# A nanobody against a PadR family regulator

The surface covered by this nanobody lay on a bacterial transcriptional regulator of the PadR family. It comprised one face of a long helix, the strand and turn leading into it, and the end of a neighboring helix with its adjoining loop. Computed estimates of interface quality, not affinity measurements, decided every outcome below, and the structures were likewise models.

Target sequence: MSAYEQMVKGNTPMLILSLLVEKPMHGYAIAKEIGQRTADLLRFREGTLYPTLHEMEQKGWIVGKWESTDGGRERKVYSITPQGLRELQRQQHAWQRFRNAVEAVMQRKSPPSAEGGVELCTT

Starting nanobody: QVQLQESGGGLVQPGGSLRLSCAASGSIPDVVAMGWYRQAPGKQREPVAISLRGGYISYAEPVKGRFTISRDNAQNKVYLQMNSLKPEDTAVYYCWLLQRGELGPSWGQGTQVTVSS

A model of the two together, with the target as the first chain:
């Protein structure tokens, strides 16, 4: 697995939670929105997204509910839980700290104000 | 920068009720979520309740059935009705809100809730 693929895999839950904190969404809409916001730089194949959603449900970060559509068929709509919000904040903070550290080395800049330390942001 | 102010905390007997309020200062565009966290002495801060702009609400398991979150989108206020309070609900309660496009939520300073027999 390439370094790019590993980065995408490791951060897919954070991307999903970032969308779901705005509103509940079904899986197709999640995949479509990620593609749209990234100009298709990040595109999720059918077999990749749904296993991640299932894992996130098992961890209690999201909950899925079957809802009827206009055509009478049902689809599973995912919603963020309070535990999922905590996880989103933890992962966003960790990502921001890592990004700042890498940029400081590469660009010789002092880390910007990453004052929400692990202790404060994870609680 | 948004500022949040909590009120309604205090000392209450077990089985009692409190209603927390949180008001955001000024007009705040594009608020997508509001909610409550709490931090008990010696413990990590934990989420309590979430209210999304579209009406979706979710509660942490320990408070389901006892706490009710509500919000006034026009005034950017959020409330937490806490019933059947237990000593383990003793904590500082923090209001938060999230704006679309921001890296993380804005936090209030917290209000103390003490449930003591």
């Amino acid at each position: 697995m390439s370094a790019y693929e590993q980065m995408v895999k490791g951060n897919t839950p954070m991307l999903i939670l970032s969308l779901l904190v705005e509103k509940p969404m079904h899986g197709y809409a999640i995949a479509k929105e990620i593609g749209q916001r990234t100009a298709d730089l990040l595109r999720f194949r059918e077999g990749t997204l749904y296993p991640t959603l299932h894992e996130m449900e098992q961890k209690g970060w999201i909950v899925g509910k079957w809802e009827s559509t206009d055509g009478g068929r049902e689809r599973k709509v995912y919603s963020i839980t309070p535990q999922g919000l905590r996880e989103l904040q933890r992962q966003q903070h960790a990502w921001q700290r890592f990004r700042n550290a890498v940029e400081a080395v590469m660009q010789r800049k002092s880390p910007p104000s990453a004052e929400g330390g692990v202790e404060l942001c994870t609680t | 920068q948004v500022q949040l102010q909590e009120s309604g905390g205090g000392l209450v007997q077990p089985g009692g009720s409190l209603r927390l309020s949180c008001a955001a200062s000024g007009s705040i565009p594009d608020v997508v979520a509001m909610g409550w966290y709490r931090q008990a002495p010696g413990k990590q801060r934990e989420p309590v309740a979430i209210s999304l702009r579209g009406g979706y609400i979710s509660y942490a398991e320990p408070v389901k059935g006892r706490f009710t979150i509500s919000r006034d989108n026009a005034q950017n206020k959020v409330y937490l009705q806490m019933n059947s309070l237990k000593p383990e609900d003793t904590a500082v309660y923090y209001c938060w809100l999230l704006q679309r496009g921001e890296l993380g939520p804005s936090w209030g300073q917290g209000t103390q809730v003490t449930v003591s027999s």

Residues are numbered sequentially along each chain, not by an antibody scheme. All mutations were in the nanobody, and each mutant was built on and compared with the best design so far, called the template.

In the starting model, the nanobody's V32, L52 and L98 lay against the target's V21 to K23, and its R100 formed a salt bridge with the target's E22. Nanobody Y56 rested on target P24 and S79 and hydrogen-bonded to the backbone of I80. Nanobody P47, I50 and S58 gathered around target P82, while Y37, W96 and P105 met the long helix at target L85 and Q89.

## L103I + G104N

The L103I + G104N change was predicted to help binding, and this mutant became the template. In CDR3, L103 had only grazed the target's Q92 and Q96, whereas isoleucine settled against Q92. Position 104 made no lasting contact as either residue, and nanobody P105 loosened its contact with target Q89. The branched isoleucine may have fitted the helix better, or replacing glycine may have restrained the loop, but the mutations were not tested separately.

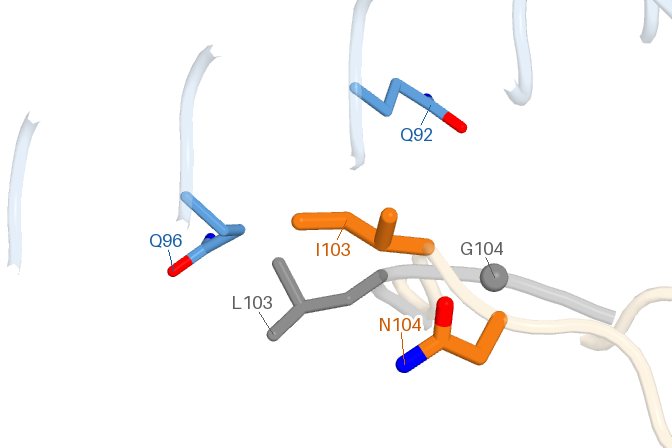
L103I + G104N beside target Q92 and Q96, with old side chains in gray, new ones in orange and target residues in blue. Throughout, dashed lines are the polar contacts of just the one model drawn; the description keeps to bonds found in a majority of the models.

## A33V + L98K + P105D

With A33V + L98K + P105D in place, predicted binding was stronger than for the template, and all three were carried forward. In CDR1, valine rested on the target's V21, which alanine had scarcely reached. In CDR3, K98 exchanged the leucine's contact with V21 for a hydrogen bond to target Q92, and D105 hydrogen-bonded to target Q89. Nanobody I50 lost contact with target L85. The set plausibly worked by giving the glutamines polar partners while keeping V21 covered, though no member could be credited alone.

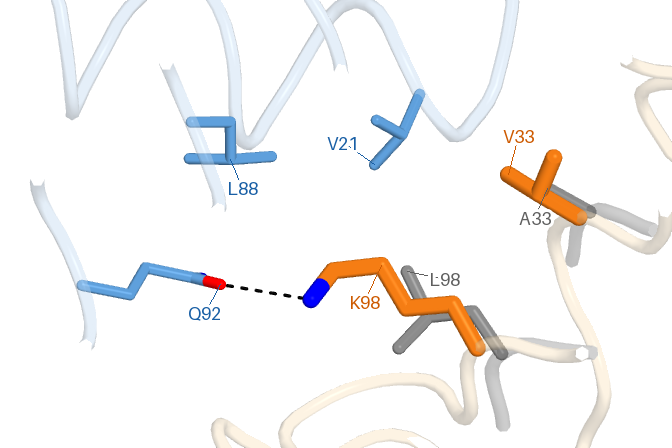
L98K and A33V with target V21, L88 and Q92.

## V33N + Y59L

V33N + Y59L strongly disfavored binding in the prediction, and the template was kept. The mutant could not be placed reliably on the target, so its contacts were unknown. Asparagine put a polar amide where valine had covered the target's nonpolar V21, a likely cost. Y59 in CDR2 had only brushed target P82, but its replacement might also have disturbed the nanobody itself.

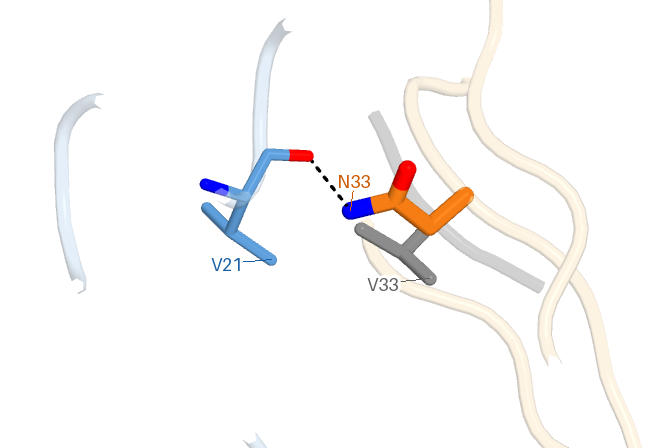
V33N beside target V21.

## S58E

The S58E change hurt predicted binding severely and was discarded. Both serine and glutamate at this CDR2 position lay against the target's P82, so the contacts did not explain the loss. One possibility was that a larger, charged side chain was poorly accommodated beside the proline ring, which offers a carboxylate no partner.

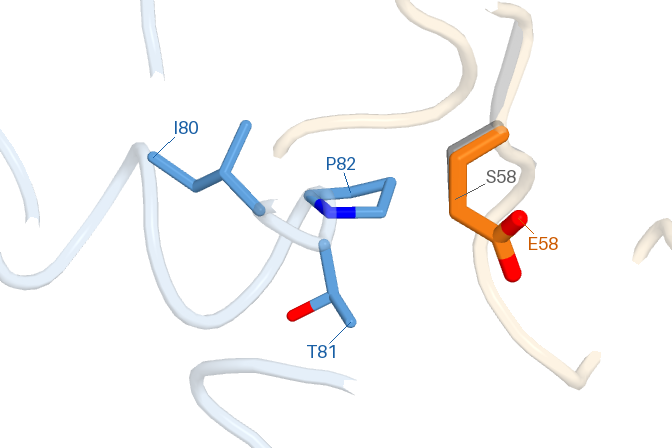
S58E with target I80, T81 and P82.

## S58R + K98R

With S58R + K98R in place, modelled binding was far weaker than for the template, and neither was kept. No dependable binding geometry emerged. The mutations replaced the small serine beside target P82 and the lysine that hydrogen-bonded to target Q92. Together with S58E, the result suggested that position 58 tolerated long side chains of either charge poorly, although the broader head group of R98 could also have been responsible.

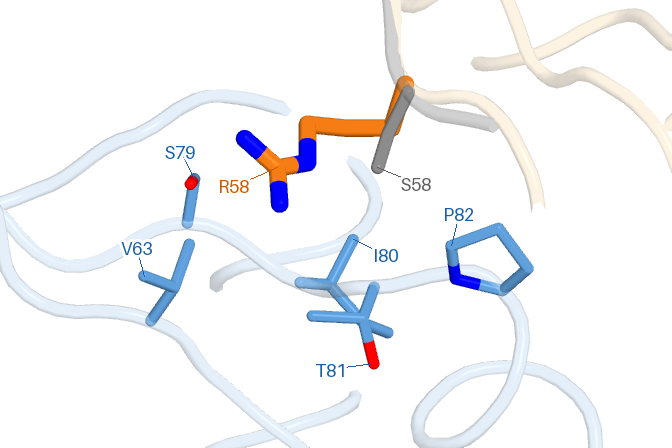
S58R with target V63 and S79 to P82.

## V33Y

V33Y in CDR1 heavily disfavored predicted binding and was dropped. The model no longer settled on a convincing complex. Valine had fitted against the target's V21, and the much larger tyrosine ring probably could not occupy that space without pushing the proteins apart.

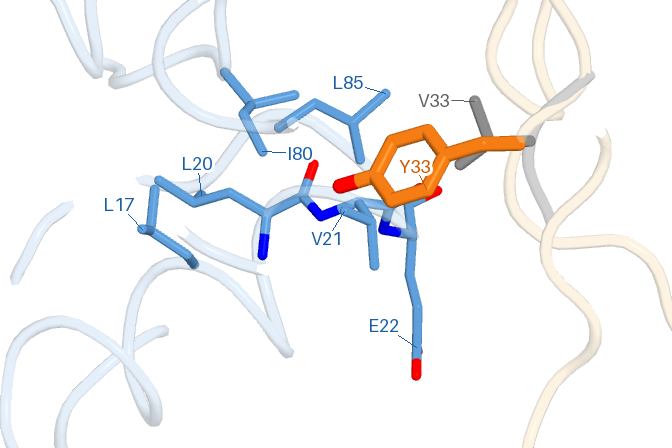
V33Y, laid onto the earlier design's pose, with target L17, L20, V21, E22, I80 and L85.

## L52F

The L52F change was predicted to hurt binding greatly, so leucine stayed. L52 in CDR2 had nestled against the target's V21 and K23, whereas the mutant's position on the target was uncertain. Since phenylalanine is also hydrophobic, the likely problem was shape: a broad, rigid ring cannot follow the same contours as a branched aliphatic chain.

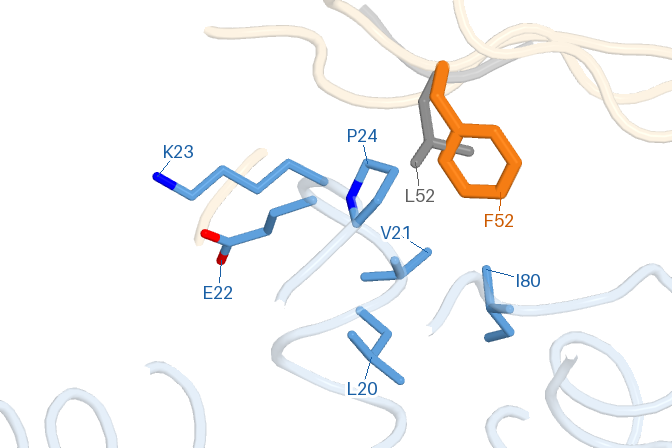
L52F with target L20 to P24 and I80.

## Y56G + Y59R

With Y56G + Y59R in place, computed binding was much weaker than for the template, which was retained. The mutant yielded no trustworthy arrangement. Y56 had covered the target's P24 and S79 and hydrogen-bonded to the backbone of I80, so glycine removed a broad contact surface and loosened the CDR2 backbone. That seemed a likelier cause than the change at Y59, on the fringe of target P82, but the two were not separated.

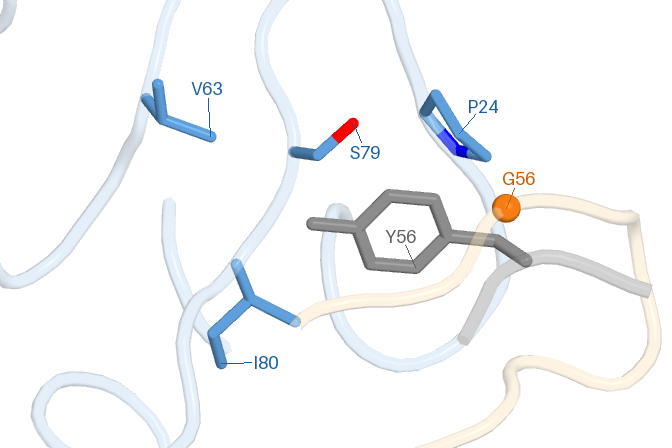
Y56G with target P24, V63, S79 and I80.

## V32M + L52D

V32M + L52D sharply disfavored modelled binding and was not adopted. Here too the complex was unresolved. V32 in CDR1 had leaned on the target's E22, and L52 on its V21 and K23. Although aspartate might in principle pair with K23, it would place a charge against V21 and give up the leucine's nonpolar fit. The longer methionine could have added to the loss.

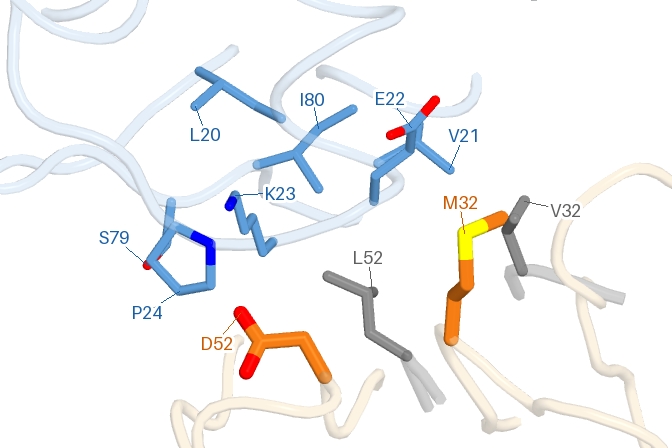
L52D and V32M with target L20 to P24, S79 and I80.

## V32E + V33I + Y59W

The V32E + V33I + Y59W change hurt predicted binding, and the template stood. The contact at position 32 moved from the target's E22 to V21, while I33 left V21 and only skimmed target L85. W59, like the tyrosine, hardly reached target P82.

Nanobody S58 gained a hydrogen bond to the backbone of target I80, and R100 was relieved of its closeness to the like-charged target R37. However, R100 lost its salt bridge with E22, and K98 its hydrogen bond to Q92. Repulsion between the new glutamate and target E22 may have shifted the interface, as might the extra bulk of isoleucine.

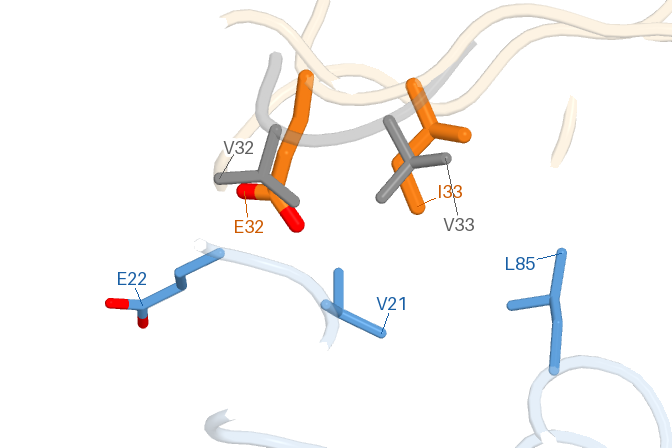
V32E and V33I with target V21, E22 and L85.

## L52M + D105G

With L52M + D105G in place, binding was expected to be far weaker than for the template, and both were set aside. The mutant had no well-defined placement. Methionine remained nonpolar but lacked the branched shape that leucine had presented to target V21 and K23. Glycine removed the side chain that hydrogen-bonded to target Q89 and probably made CDR3 more mobile. Either could have accounted for the result.

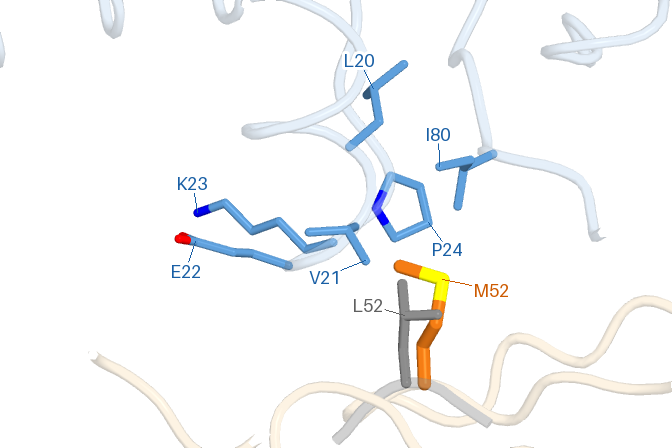
L52M with target L20 to P24 and I80.

## W96V

W96V at the base of CDR3 strongly favored predicted binding, and this mutant became the template. Tryptophan had pressed against the target's L85, whereas valine made only glancing contact with target Q89. The gains appeared elsewhere: framework residue Y37 now lay against target R86 and hydrogen-bonded to its backbone, and nanobody I50 reached target I80. The bulky indole had probably acted as a spacer, so that removing it let the surrounding residues seat more closely.

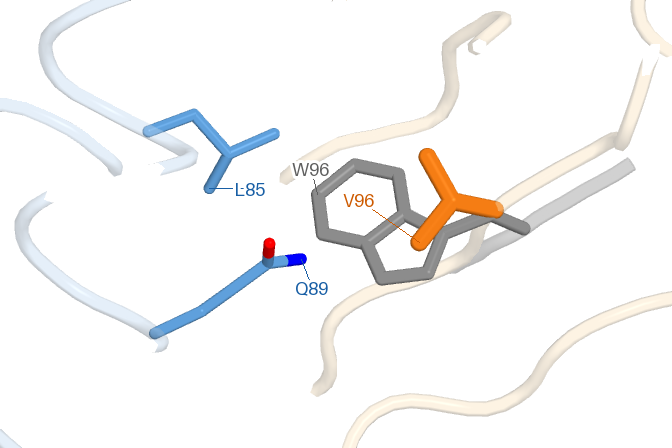
W96V with target L85 and Q89.

## K98P

The K98P change greatly hurt computed binding, and lysine was retained. In this template, K98 lay along the target's V21, L85 and L88 and hydrogen-bonded to Q92, a mixed site suited to a hydrocarbon stem with a polar tip. Proline only brushed target L85 and Q89, and nanobody D105 lost both its hydrogen bond and its packing with Q89. Proline thus appeared too short for the site and may also have distorted CDR3.

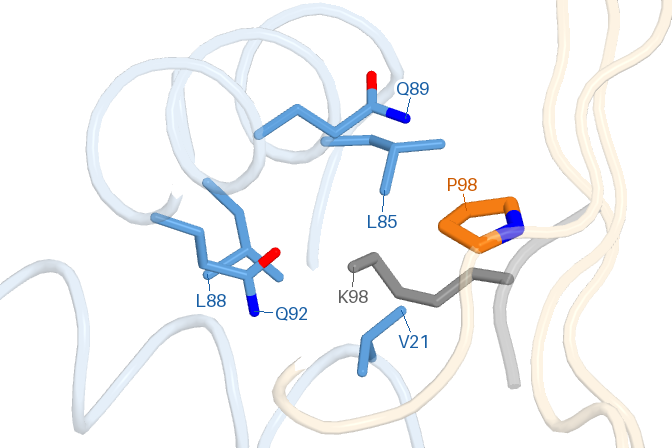
K98P with target V21, L85, L88, Q89 and Q92.

## Y56I + S58D

With Y56I + S58D in place, predicted binding fell far below that of the template, which was unchanged. No credible docked arrangement was found. Isoleucine lacked the flat ring that had covered target P24 and S79, and aspartate brought a charge next to target P82. Both ideas agreed with earlier mutants at these positions, but their shares could not be assigned.

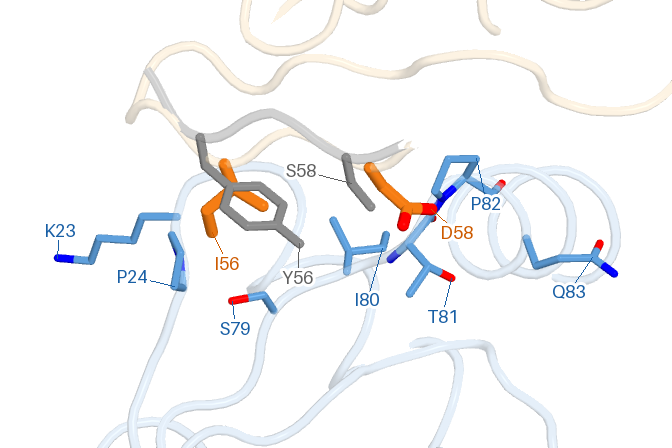
Y56I + S58D, laid onto the earlier design's pose, with target K23, P24 and S79 to Q83.

## D105L

D105L in CDR3 had an essentially neutral influence on predicted binding and was not carried forward. Leucine gave up the aspartate's hydrogen bond to target Q89 but lay against both L85 and Q89. The nanobody's K98 and the backbone of its I103 formed new hydrogen bonds to Q89, while its Y37 lost its contacts with target R86 and its hydrogen bond to Q89. Gains and losses apparently cancelled.

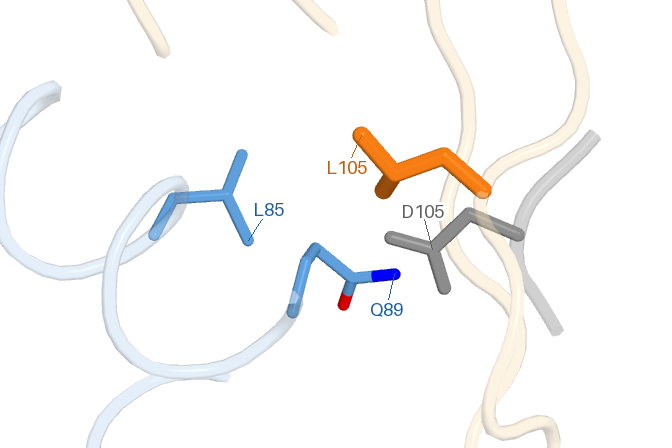
D105L with target L85 and Q89.

## V96Q

The V96Q change was predicted to hurt binding, so valine remained. The new glutamine scarcely met the target's L85, much as valine had scarcely met Q89. Around it, nanobody I50 lost contact with L85, and K98 with both V21 and L85. As with tryptophan, a side chain larger than valine seemed to keep its neighbors from seating, here perhaps with the added cost of a polar group near leucine.

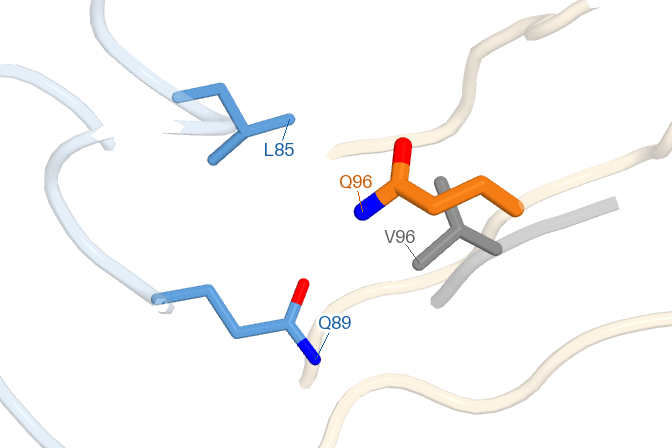
V96Q with target L85 and Q89.

## The resulting nanobody

The best design overall carried A33V + W96V + L98K + L103I + G104N + P105D. Its interface was modelled with confidence, and its predicted binding was far better than that of the starting nanobody.

Final sequence: QVQLQESGGGLVQPGGSLRLSCAASGSIPDVVVMGWYRQAPGKQREPVAISLRGGYISYAEPVKGRFTISRDNAQNKVYLQMNSLKPEDTAVYYCVLKQRGEINDSWGQGTQVTVSS

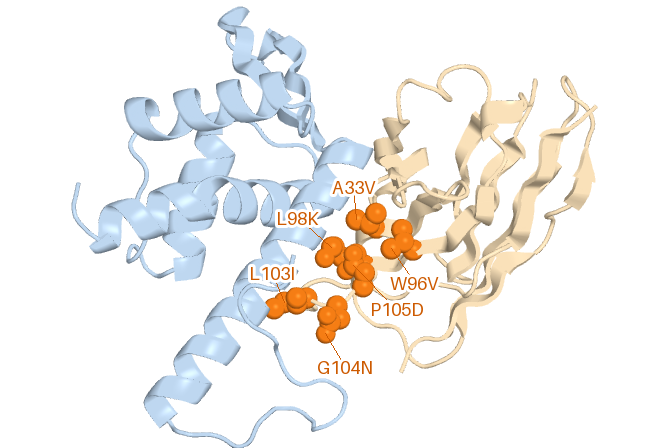
The whole final complex, with the target in pale blue, the nanobody in pale orange and the side chains that differ from the start as orange spheres.

## What the target asked of a binder

The predictions favored compact aliphatic side chains around the target's V21 and L85: valine at nanobody position 33, leucine at 52 and, most clearly, valine at 96, which left room for Y37 to reach target R86 and I50 to reach I80. In CDR2 they favored keeping tyrosine at 56 over target P24 and S79, and a small, uncharged serine at 58 beside P82.

Along the helix, they favored a long side chain with a polar tip at 98, where lysine crossed the hydrophobic patch to target Q92. The best model also had I103 against target Q92 and Q96 and kept the salt bridge from R100 to target E22. Position 105, facing target Q89, accepted aspartate or leucine about equally.

Single mutations argued against aromatic bulk at 33, 52 and 96, glutamine at 96, glutamate at 58 and proline at 98. Combined mutations suggested, less firmly, avoiding polar residues at 33 and 52, an acid at 32, other charges at 58 and loss of the ring at 56. Overall, the predictions favored side chains sized to let the whole surface seat closely, even where that meant giving up a direct contact.